Designing a minibinder for the flagellar secretion chaperone FliS

Target, FliS from Gammaproteobacteria: MFNSQQALKQYSAVDQTVQAKHTTPHQLTAMLLSGVLRSLETAETAMKQKKFQLKGEQLNQAINIIEELDDSLDLENGGELAQNLRSLYPYMVQVLYKSSFNNDVSLVREVSDLLQEINSAWESIPLQYRNNTSIIK

Starting binder: MSEIFKLMIRVYKILSKRFEAKYRSSKGGKAFSDEELEEIDEAFRKLDEYFEEFKKSGKPSPELKRKIYETLKFLFDLLFR

Structure prediction before any mutation:
Amino acid sequence: MFNSQQALKQYSAVDQTVQAKHTTPHQLTAMLLSGVLRSLETAETAMKQKKFQLKGEQLNQAINIIEELDDSLDLENGGELAQNLRSLYPYMVQVLYKSSFNNDVSLVREVSDLLQEINSAWESIPLQYRNNTSIIK
Amino acid sequence: MSEIFKLMIRVYKILSKRFEAKYRSSKGGKAFSDEELEEIDEAFRKLDEYFEEFKKSGKPSPELKRKIYETLKFLFDLLFR
């Protein structure tokens, strides 16, 4: 006879594994992605208000966080996702430098849109893949 | 292993730089209440203690990692609000 109590117990253990998306590395990366987005939003507003010193501070902060995200990539075990991000992060930094030099708000928006897509994908990664694939070293 | 520790330290440094920037731009921290300033100071002090414990253990407990994360998240939510 199939024991439904054993099946529920095993399902509960899987639920604890599913909660692994709240692991510290995944949570820290999500925090950094959110920080970049908030810094870029402040930089965009500062650029529109011609507060160029504040813009410079916020763009530098965003660039530093993106560079930390890039540095944290595990190219050996992170698979195709880590390799794609390794290409995107330096591109974003280049675009932000260009945005700052030219005072071009549209370039900040471009990086923000890319980061929002990355953030959405990061939050949507199935917990099973997070345990088997490490983007962070 | 030190990889997650390096990431925690990176987050700590980012938060510390953000606090200093907001404090300086607000002429002595007027962007924060006295209670918020005390909470920020205690949070950074606790993180310093947790990181020393992390280094001494070499293999930190899940509880220590949780405490570090919760303290980092508290600072993040306040400083990036």

All structures and effects described here come from comparing computed models of the complex, not from measurement.

1. Problem: The starting binder is the template, the design to beat. Its Ile4, in helix 1, rests against target Thr24 and Pro25. Is p.Ile4Leu predicted to compromise recognition of the target? Solution: No, predicted recognition improves, and this candidate becomes the template. Leu4 touches the same residues, while binder Arg10 and Phe80 each give up some packing. The contacts do not explain the gain, though leucine generally suits a helix better than β-branched isoleucine.

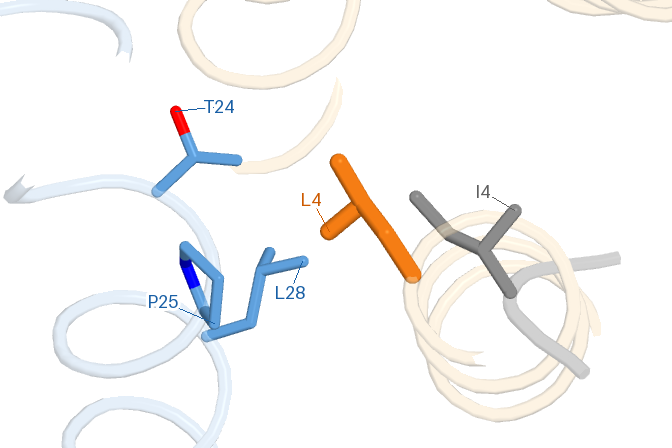
Binder p.Ile4Leu near target Thr24, Pro25 and Leu28, with the old side chain gray, the new one orange and target residues blue. The close-ups each come from a single predicted structure, whose polar contacts are dashed; the text goes by what most predictions agree on, which may be fewer bonds.

2. Problem: Binder Arg66, in helix 3, has no steady contact with FliS. I'm deciding whether to order p.Arg66Glu. Is it expected to bind better or worse than the template? Solution: Neither; predicted binding is about the same, and the template stays. Glu66 also finds no lasting partner, which probably explains why reversing the charge matters so little.

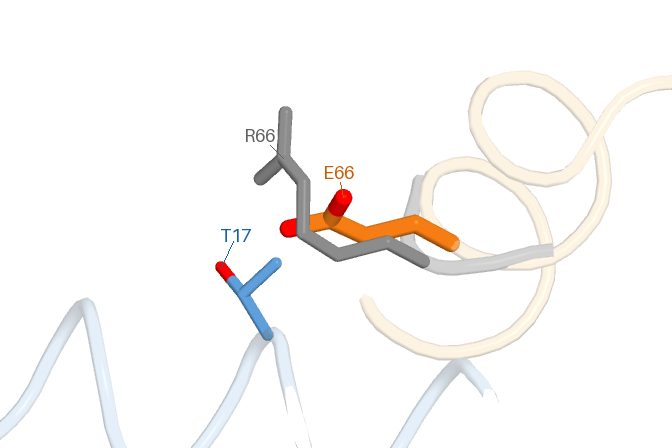
Binder p.Arg66Glu, shown with target Thr17.

3. Problem: Binder Phe76, in helix 3, lies against target Met31, Ser34, Gly35 and Arg38. True or false: p.Phe76Arg changes predicted binding very little. Solution: False; predicted binding deteriorates sharply, and Phe76 is kept. The candidate has no reliable placement on FliS. A flat, nonpolar ring probably suits the surface at Met31 and Gly35, whereas arginine would bring a positive charge close to target Arg38.

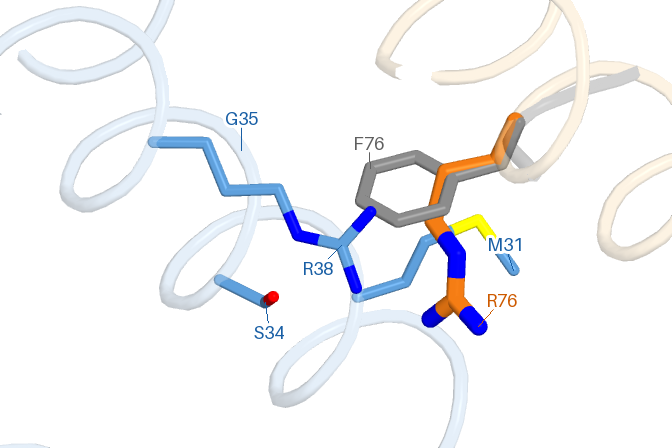
Binder p.Phe76Arg, overlaid on the template's pose, with target Met31, Ser34, Gly35 and Arg38.

4. Problem: Binder Phe80, in helix 3, touches target Gly35 and Ile65, and its backbone hydrogen-bonds to target Arg38. For p.Phe80Ile, indicate the direction of any change in predicted binding. Solution: Steeply downward, so the template stands. Ile80 meets Gly35 and Gln61 but loses Ile65 and the hydrogen bond. The binder shifts, and its Phe76 leaves target Ser34. The shorter, branched side chain probably cannot fill the ring's place.

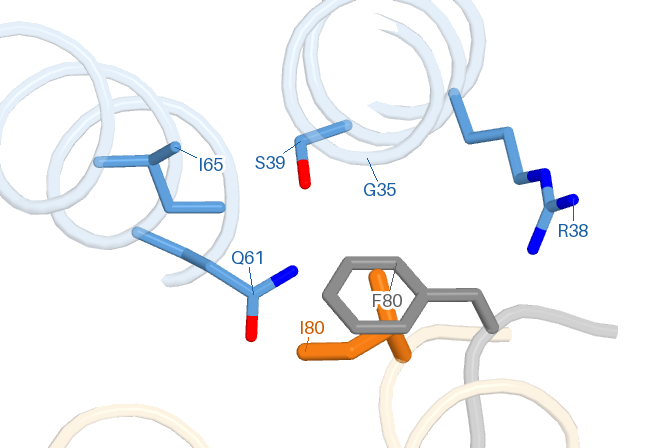
Binder p.Phe80Ile among target Gly35, Arg38, Gln61 and Ile65.

5. Problem: Binder Arg10, in helix 1, forms a salt bridge with target Glu68 and touches Asp71 and Ser72. If we swap in p.Arg10His, does the modelled binder hold on any differently? Solution: Yes, it is predicted to lose much of its hold, and Arg10 stays. No dependable binding arrangement emerges. Histidine is shorter and mostly uncharged, so it likely cannot serve this acidic patch.

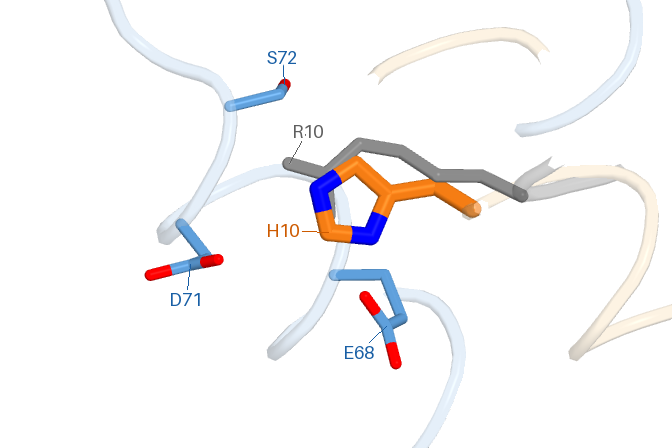
Binder p.Arg10His with target Glu68, Asp71 and Ser72.

6. Problem: Binder Leu4 sits against target Thr24 and Pro25. Say what p.Leu4Phe does to the predicted interaction. Solution: It loosens it greatly, and Leu4 remains. Phe4 additionally reaches target Thr23 and Leu28, and binder Arg18 and Phe80 gain contacts, but binder Arg10 no longer packs against target Asp71. The ring may be too bulky to let helix 1 sit well; extra contacts need not mean a better fit.

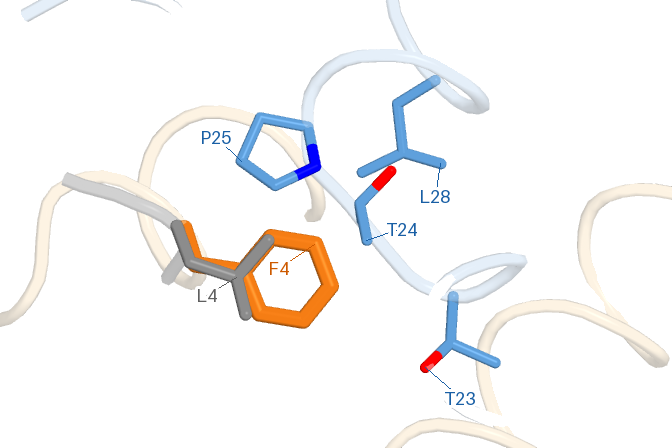
Binder p.Leu4Phe beside target Thr23, Thr24, Pro25 and Leu28.

7. Problem: Binder Leu7, in helix 1, contacts target Pro25, Leu28 and Ile136, while Glu70, in helix 3, has no steady partner on FliS. Is p.Leu7Gln/p.Glu70Leu expected to compromise recognition? Solution: No, predicted recognition improves, and both substitutions enter the template. Gln7 keeps Leu28 and hydrogen-bonds to target Thr29, while Leu70 makes no steady contact. Binder Met8 now meets Leu28, and binder Arg18 bonds to target Ser39. The new polar contacts may help, but neither substitution can be credited alone.

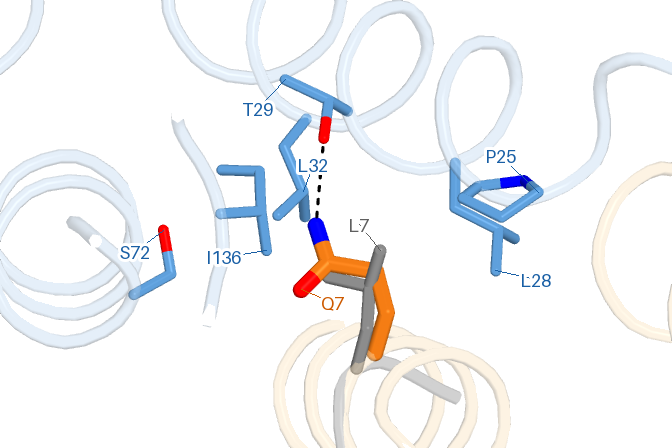
Binder p.Leu7Gln with target Pro25, Leu28, Thr29 and Ile136.

8. Problem: Binder Arg18, in helix 1, hydrogen-bonds to target Ser39 and leans on Gln61; binder Lys73, in helix 3, touches target Met31. Before I order p.Arg18Ile/p.Lys73Arg, is it predicted to bind better or worse than the template? Solution: Far worse in the model, so neither is adopted. Arg73 keeps Met31. Ile18 touches Gln61 and Ile65 but cannot bond to Ser39, and binder Phe80 loses Ile65. Isoleucine may suit this polar site poorly, though the two effects are not separated.

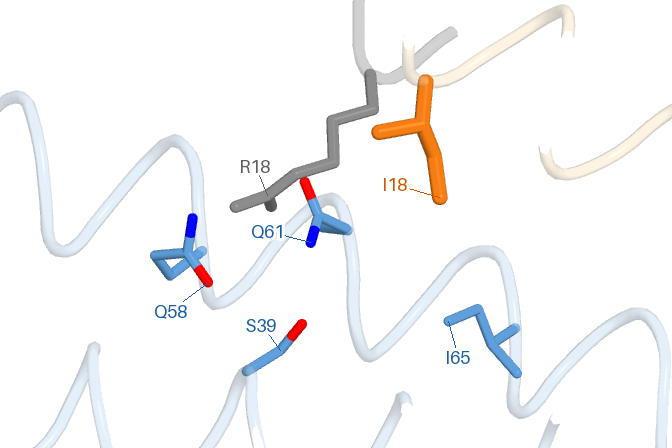
Binder p.Arg18Ile with target Ser39, Gln58, Gln61 and Ile65.

9. Problem: In binder helix 1, Lys13 grazes target Glu68, and Ile14 nestles against target Leu32, Ile65 and Glu68. True or false: p.Lys13Glu/p.Ile14Thr leaves predicted binding nearly unchanged. Solution: False; predicted binding falls a long way, and the template is retained. Glu13 has no steady contact, Thr14 keeps only Ile65, and binder Met8 slips off target Leu28. Lost hydrophobic packing, a negative charge near Glu68, or both could be responsible.

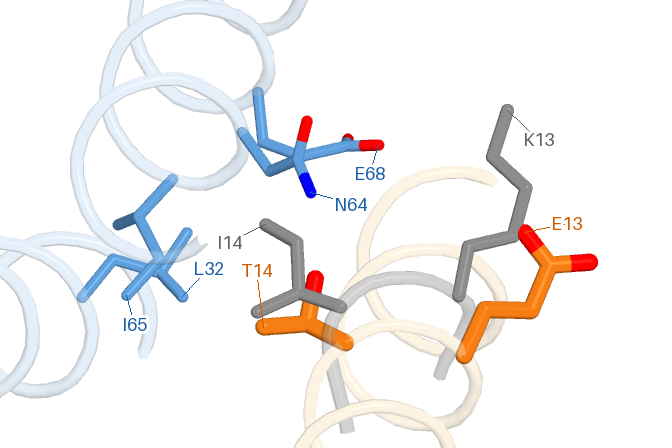
Binder p.Lys13Glu/p.Ile14Thr near target Leu32, Asn64, Ile65 and Glu68.

10. Problem: Binder Arg10 forms salt bridges with target Glu68 and Asp71 and touches Ser72; binder Tyr69, in helix 3, covers target Gln27, Leu28 and Met31. Which way, if any, does p.Arg10Thr/p.Tyr69Gln move predicted binding? Solution: Far downward, and the template is unchanged. The model cannot place this candidate with confidence. It gives up both a charge pairing and an aromatic surface, and either loss might suffice.

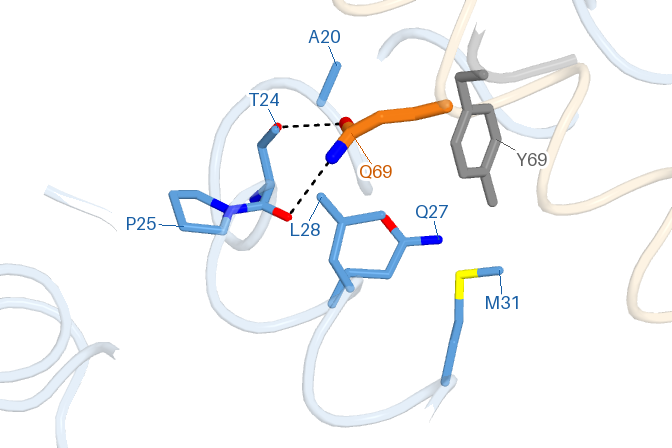
Binder p.Tyr69Gln with target Gln27, Leu28 and Met31.

11. Problem: Binder Arg10 pairs with target Glu68 and Asp71, while binder Phe80 contacts target Gly35, Arg38 and Ile65. With p.Arg10Leu/p.Phe80Trp swapped in, is the binder expected to hold on differently? Solution: Yes, its predicted hold is much weaker, so both are set aside. Trp80 keeps the packing and hydrogen-bonds to target Ser39 and the Gly35 backbone, while binder Arg18 loses Ser39. Leu10 touches target Leu32 and Glu68 but forms no salt bridges. That loss is a plausible cause, although tryptophan cannot be judged separately.

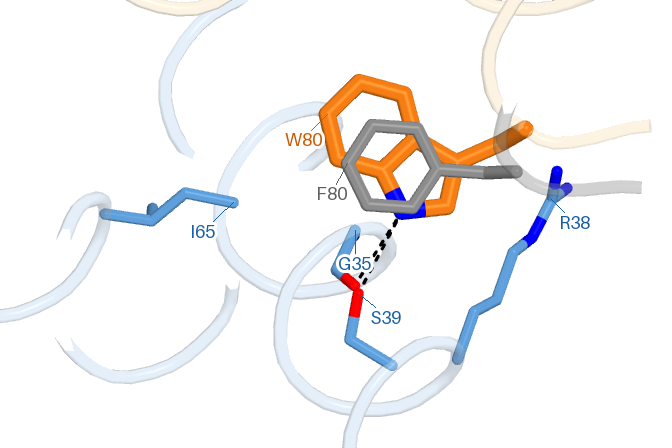
Binder p.Phe80Trp with target Gly35, Arg38, Ser39 and Ile65.

12. Problem: Binder Phe80 spans target Gly35, Arg38 and Ile65, with a backbone hydrogen bond to Arg38. Say what p.Phe80Leu does to the modelled interaction. Solution: It loosens it severely, and Phe80 stays. Leu80 touches only target Gln61; binder Arg18 loses target Ser39, and binder Phe76 loses Ser34. Together with the isoleucine result, this suggests that the site needs the ring's size and shape as well as hydrophobicity.

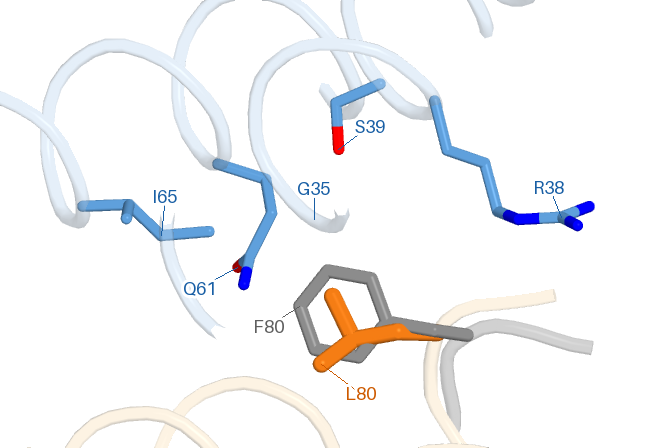
Binder p.Phe80Leu with target Gly35, Arg38, Gln61 and Ile65.

13. Problem: Binder Gln7 touches target Leu28 and bonds to Thr29; binder Val11, one helical turn along, contacts target Leu28 and Leu32. Does p.Gln7Trp/p.Val11Ile compromise predicted recognition? Solution: Yes, predicted recognition suffers greatly, and the template stands. No trustworthy complex emerges. Both side chains grow, so crowding around Leu28 is plausible, as is the loss of the Thr29 bond, but neither substitution is tested alone.

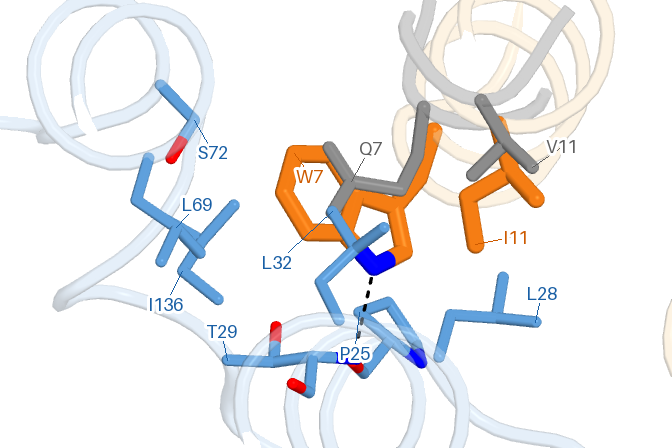
Binder p.Gln7Trp/p.Val11Ile near target Pro25, Leu28, Thr29 and Leu32.

14. Problem: Binder Ser25, in helix 1, hydrogen-bonds to target Glu57, while binder Arg66 has no steady target contact. I'm considering ordering p.Ser25Arg/p.Arg66Glu. Is it expected to bind better or worse than the template? Solution: Better; predicted binding improves, and this is the new template. Arg25 rests on target Leu54, Glu66 brushes target Thr23, and binder Ile14 gains target Asn64. A long, positive side chain may suit the area around Glu57. Glu66 alone made little difference on an earlier template, but Arg25 is never tested without it.

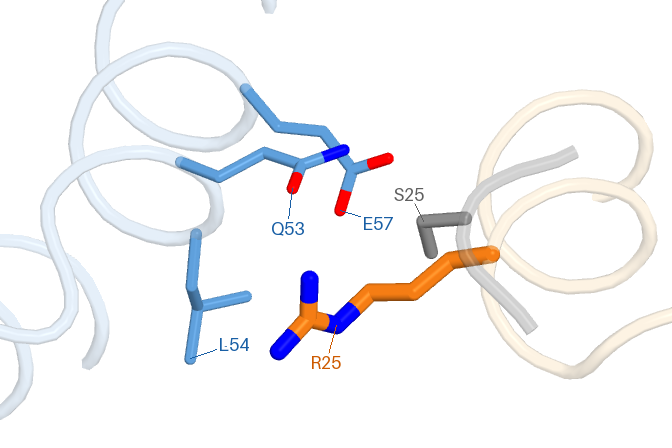
Binder p.Ser25Arg with target Gln53, Leu54 and Glu57.

15. Problem: Binder Arg10 forms salt bridges with target Glu68 and Asp71, and binder Arg18 now hydrogen-bonds to target Ser39, Gln58 and Gln61. True or false: p.Arg10Gln/p.Arg18Trp has little effect on predicted binding. Solution: False; predicted binding deteriorates drastically, and both arginines stay. The candidate's position on FliS is uncertain. Glutamine lacks the charge, and tryptophan probably cannot rebuild the hydrogen-bond network; their shares of the loss are unknown.

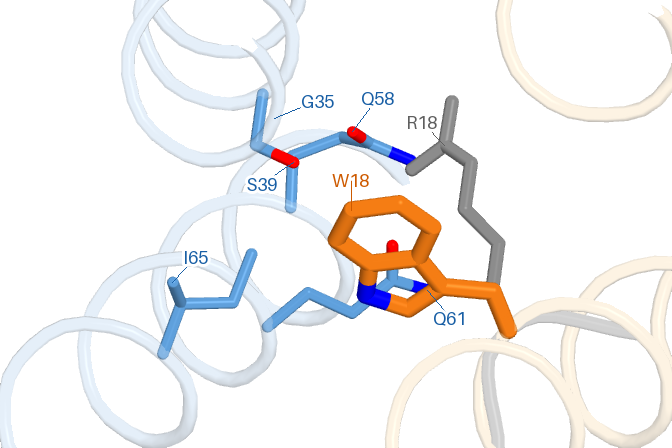
Binder p.Arg18Trp, overlaid on the template's pose, with target Ser39, Gln58 and Gln61.

16. Problem: Binder Arg18 bonds to target Ser39, Gln58 and Gln61. For p.Arg18Ala, indicate the direction of any predicted change in binding. Solution: Downward; predicted binding is plainly worse, and Arg18 is kept. Ala18 still touches Gln61 but makes none of those bonds, and binder Phe80 loses target Ile65. The lost hydrogen bonds are the likely cost, perhaps softened by a new one from the backbone of binder Lys22 to target Glu57.

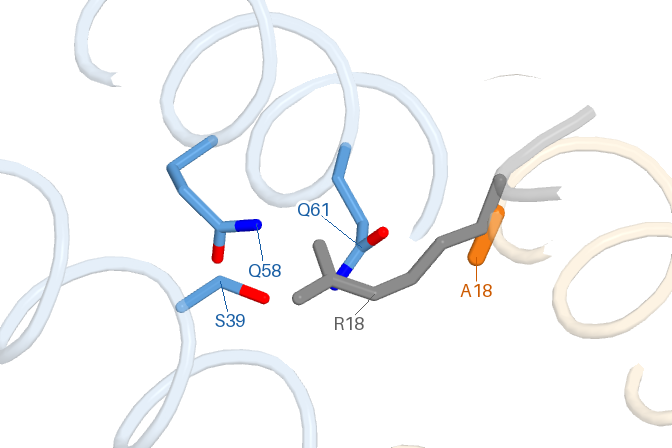
Binder p.Arg18Ala with target Ser39, Gln58 and Gln61.

17. Problem: Binder Leu4 contacts target Thr24 and Pro25, and binder Arg18 bonds to target Ser39, Gln58 and Gln61. If we swap in p.Leu4Phe/p.Arg18Met, does the predicted hold change? Solution: Yes, it weakens greatly, and the template remains. The model finds no convincing placement. Phe4 was already unfavorable alone, and methionine is long but lacks arginine's hydrogen-bond donors, so both may contribute.

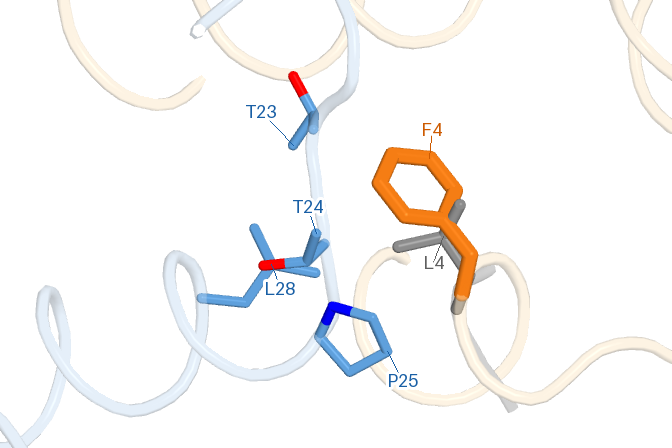
Binder p.Leu4Phe with target Thr23, Thr24, Pro25 and Leu28.

18. Problem: Binder Phe51, in helix 2, makes no steady contact with FliS. Say what p.Phe51Leu does to the predicted interaction. Solution: It tightens it, and this candidate becomes the template. Leu51 has no steady target contact either, so the interface offers no explanation. A change in how the binder's own helices pack is one possibility.

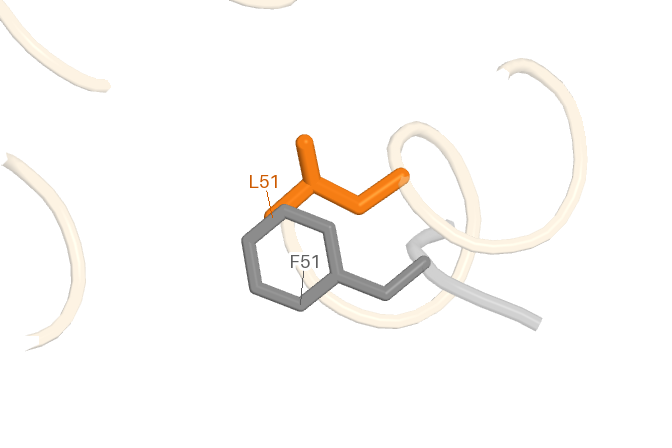
Binder p.Phe51Leu, with no target residue close enough to be drawn.

The best design overall is candidate 18, which carries p.Ile4Leu/p.Leu7Gln/p.Ser25Arg/p.Phe51Leu/p.Arg66Glu/p.Glu70Leu. It is predicted to bind far better than the starting binder, and its interface is modelled with confidence.

Final binder: MSELFKQMIRVYKILSKRFEAKYRRSKGGKAFSDEELEEIDEAFRKLDEYLEEFKKSGKPSPELKEKIYLTLKFLFDLLFR

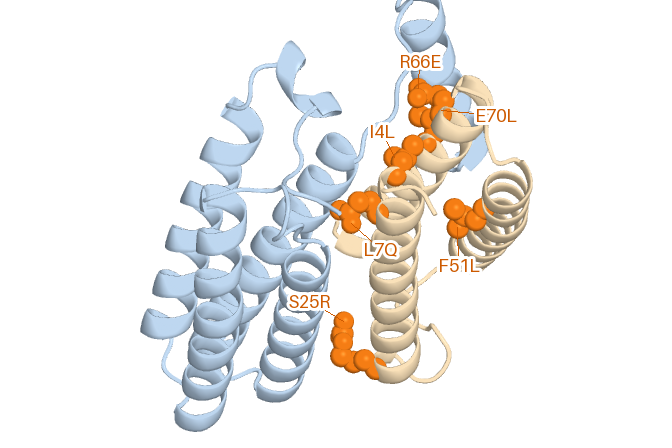
The final complex, with FliS pale blue, the binder pale orange and side chains that differ from the start as orange spheres.

What does FliS want from a binder? On binder helix 3, the predictions favor aromatic rings: Phe76 over target Met31, Ser34 and Gly35, and Phe80 against target Gly35, Arg38 and Ile65. On helix 1, they favor long polar side chains, with positively charged Arg10 facing target Glu68 and Asp71, and Arg18 hydrogen-bonding to target Ser39 and Gln61. Leucine is preferred at binder position 4, beside target Thr24 and Pro25, and at position 51, away from the interface.

Support for other positions comes only from paired substitutions. The favored design has nonpolar Val11 and Ile14 against target Leu32, and Tyr69 over target Leu28 and Met31. Its Gln7 bonds to target Thr29 and its Leu70 touches target Tyr11, while its Lys13 and Arg25 form salt bridges with target Glu68 and Glu57, respectively.

The predictions argue against replacing binder Arg10 or Arg18, putting arginine at position 76, trading the ring at 80 for an aliphatic side chain, or enlarging position 4 to phenylalanine.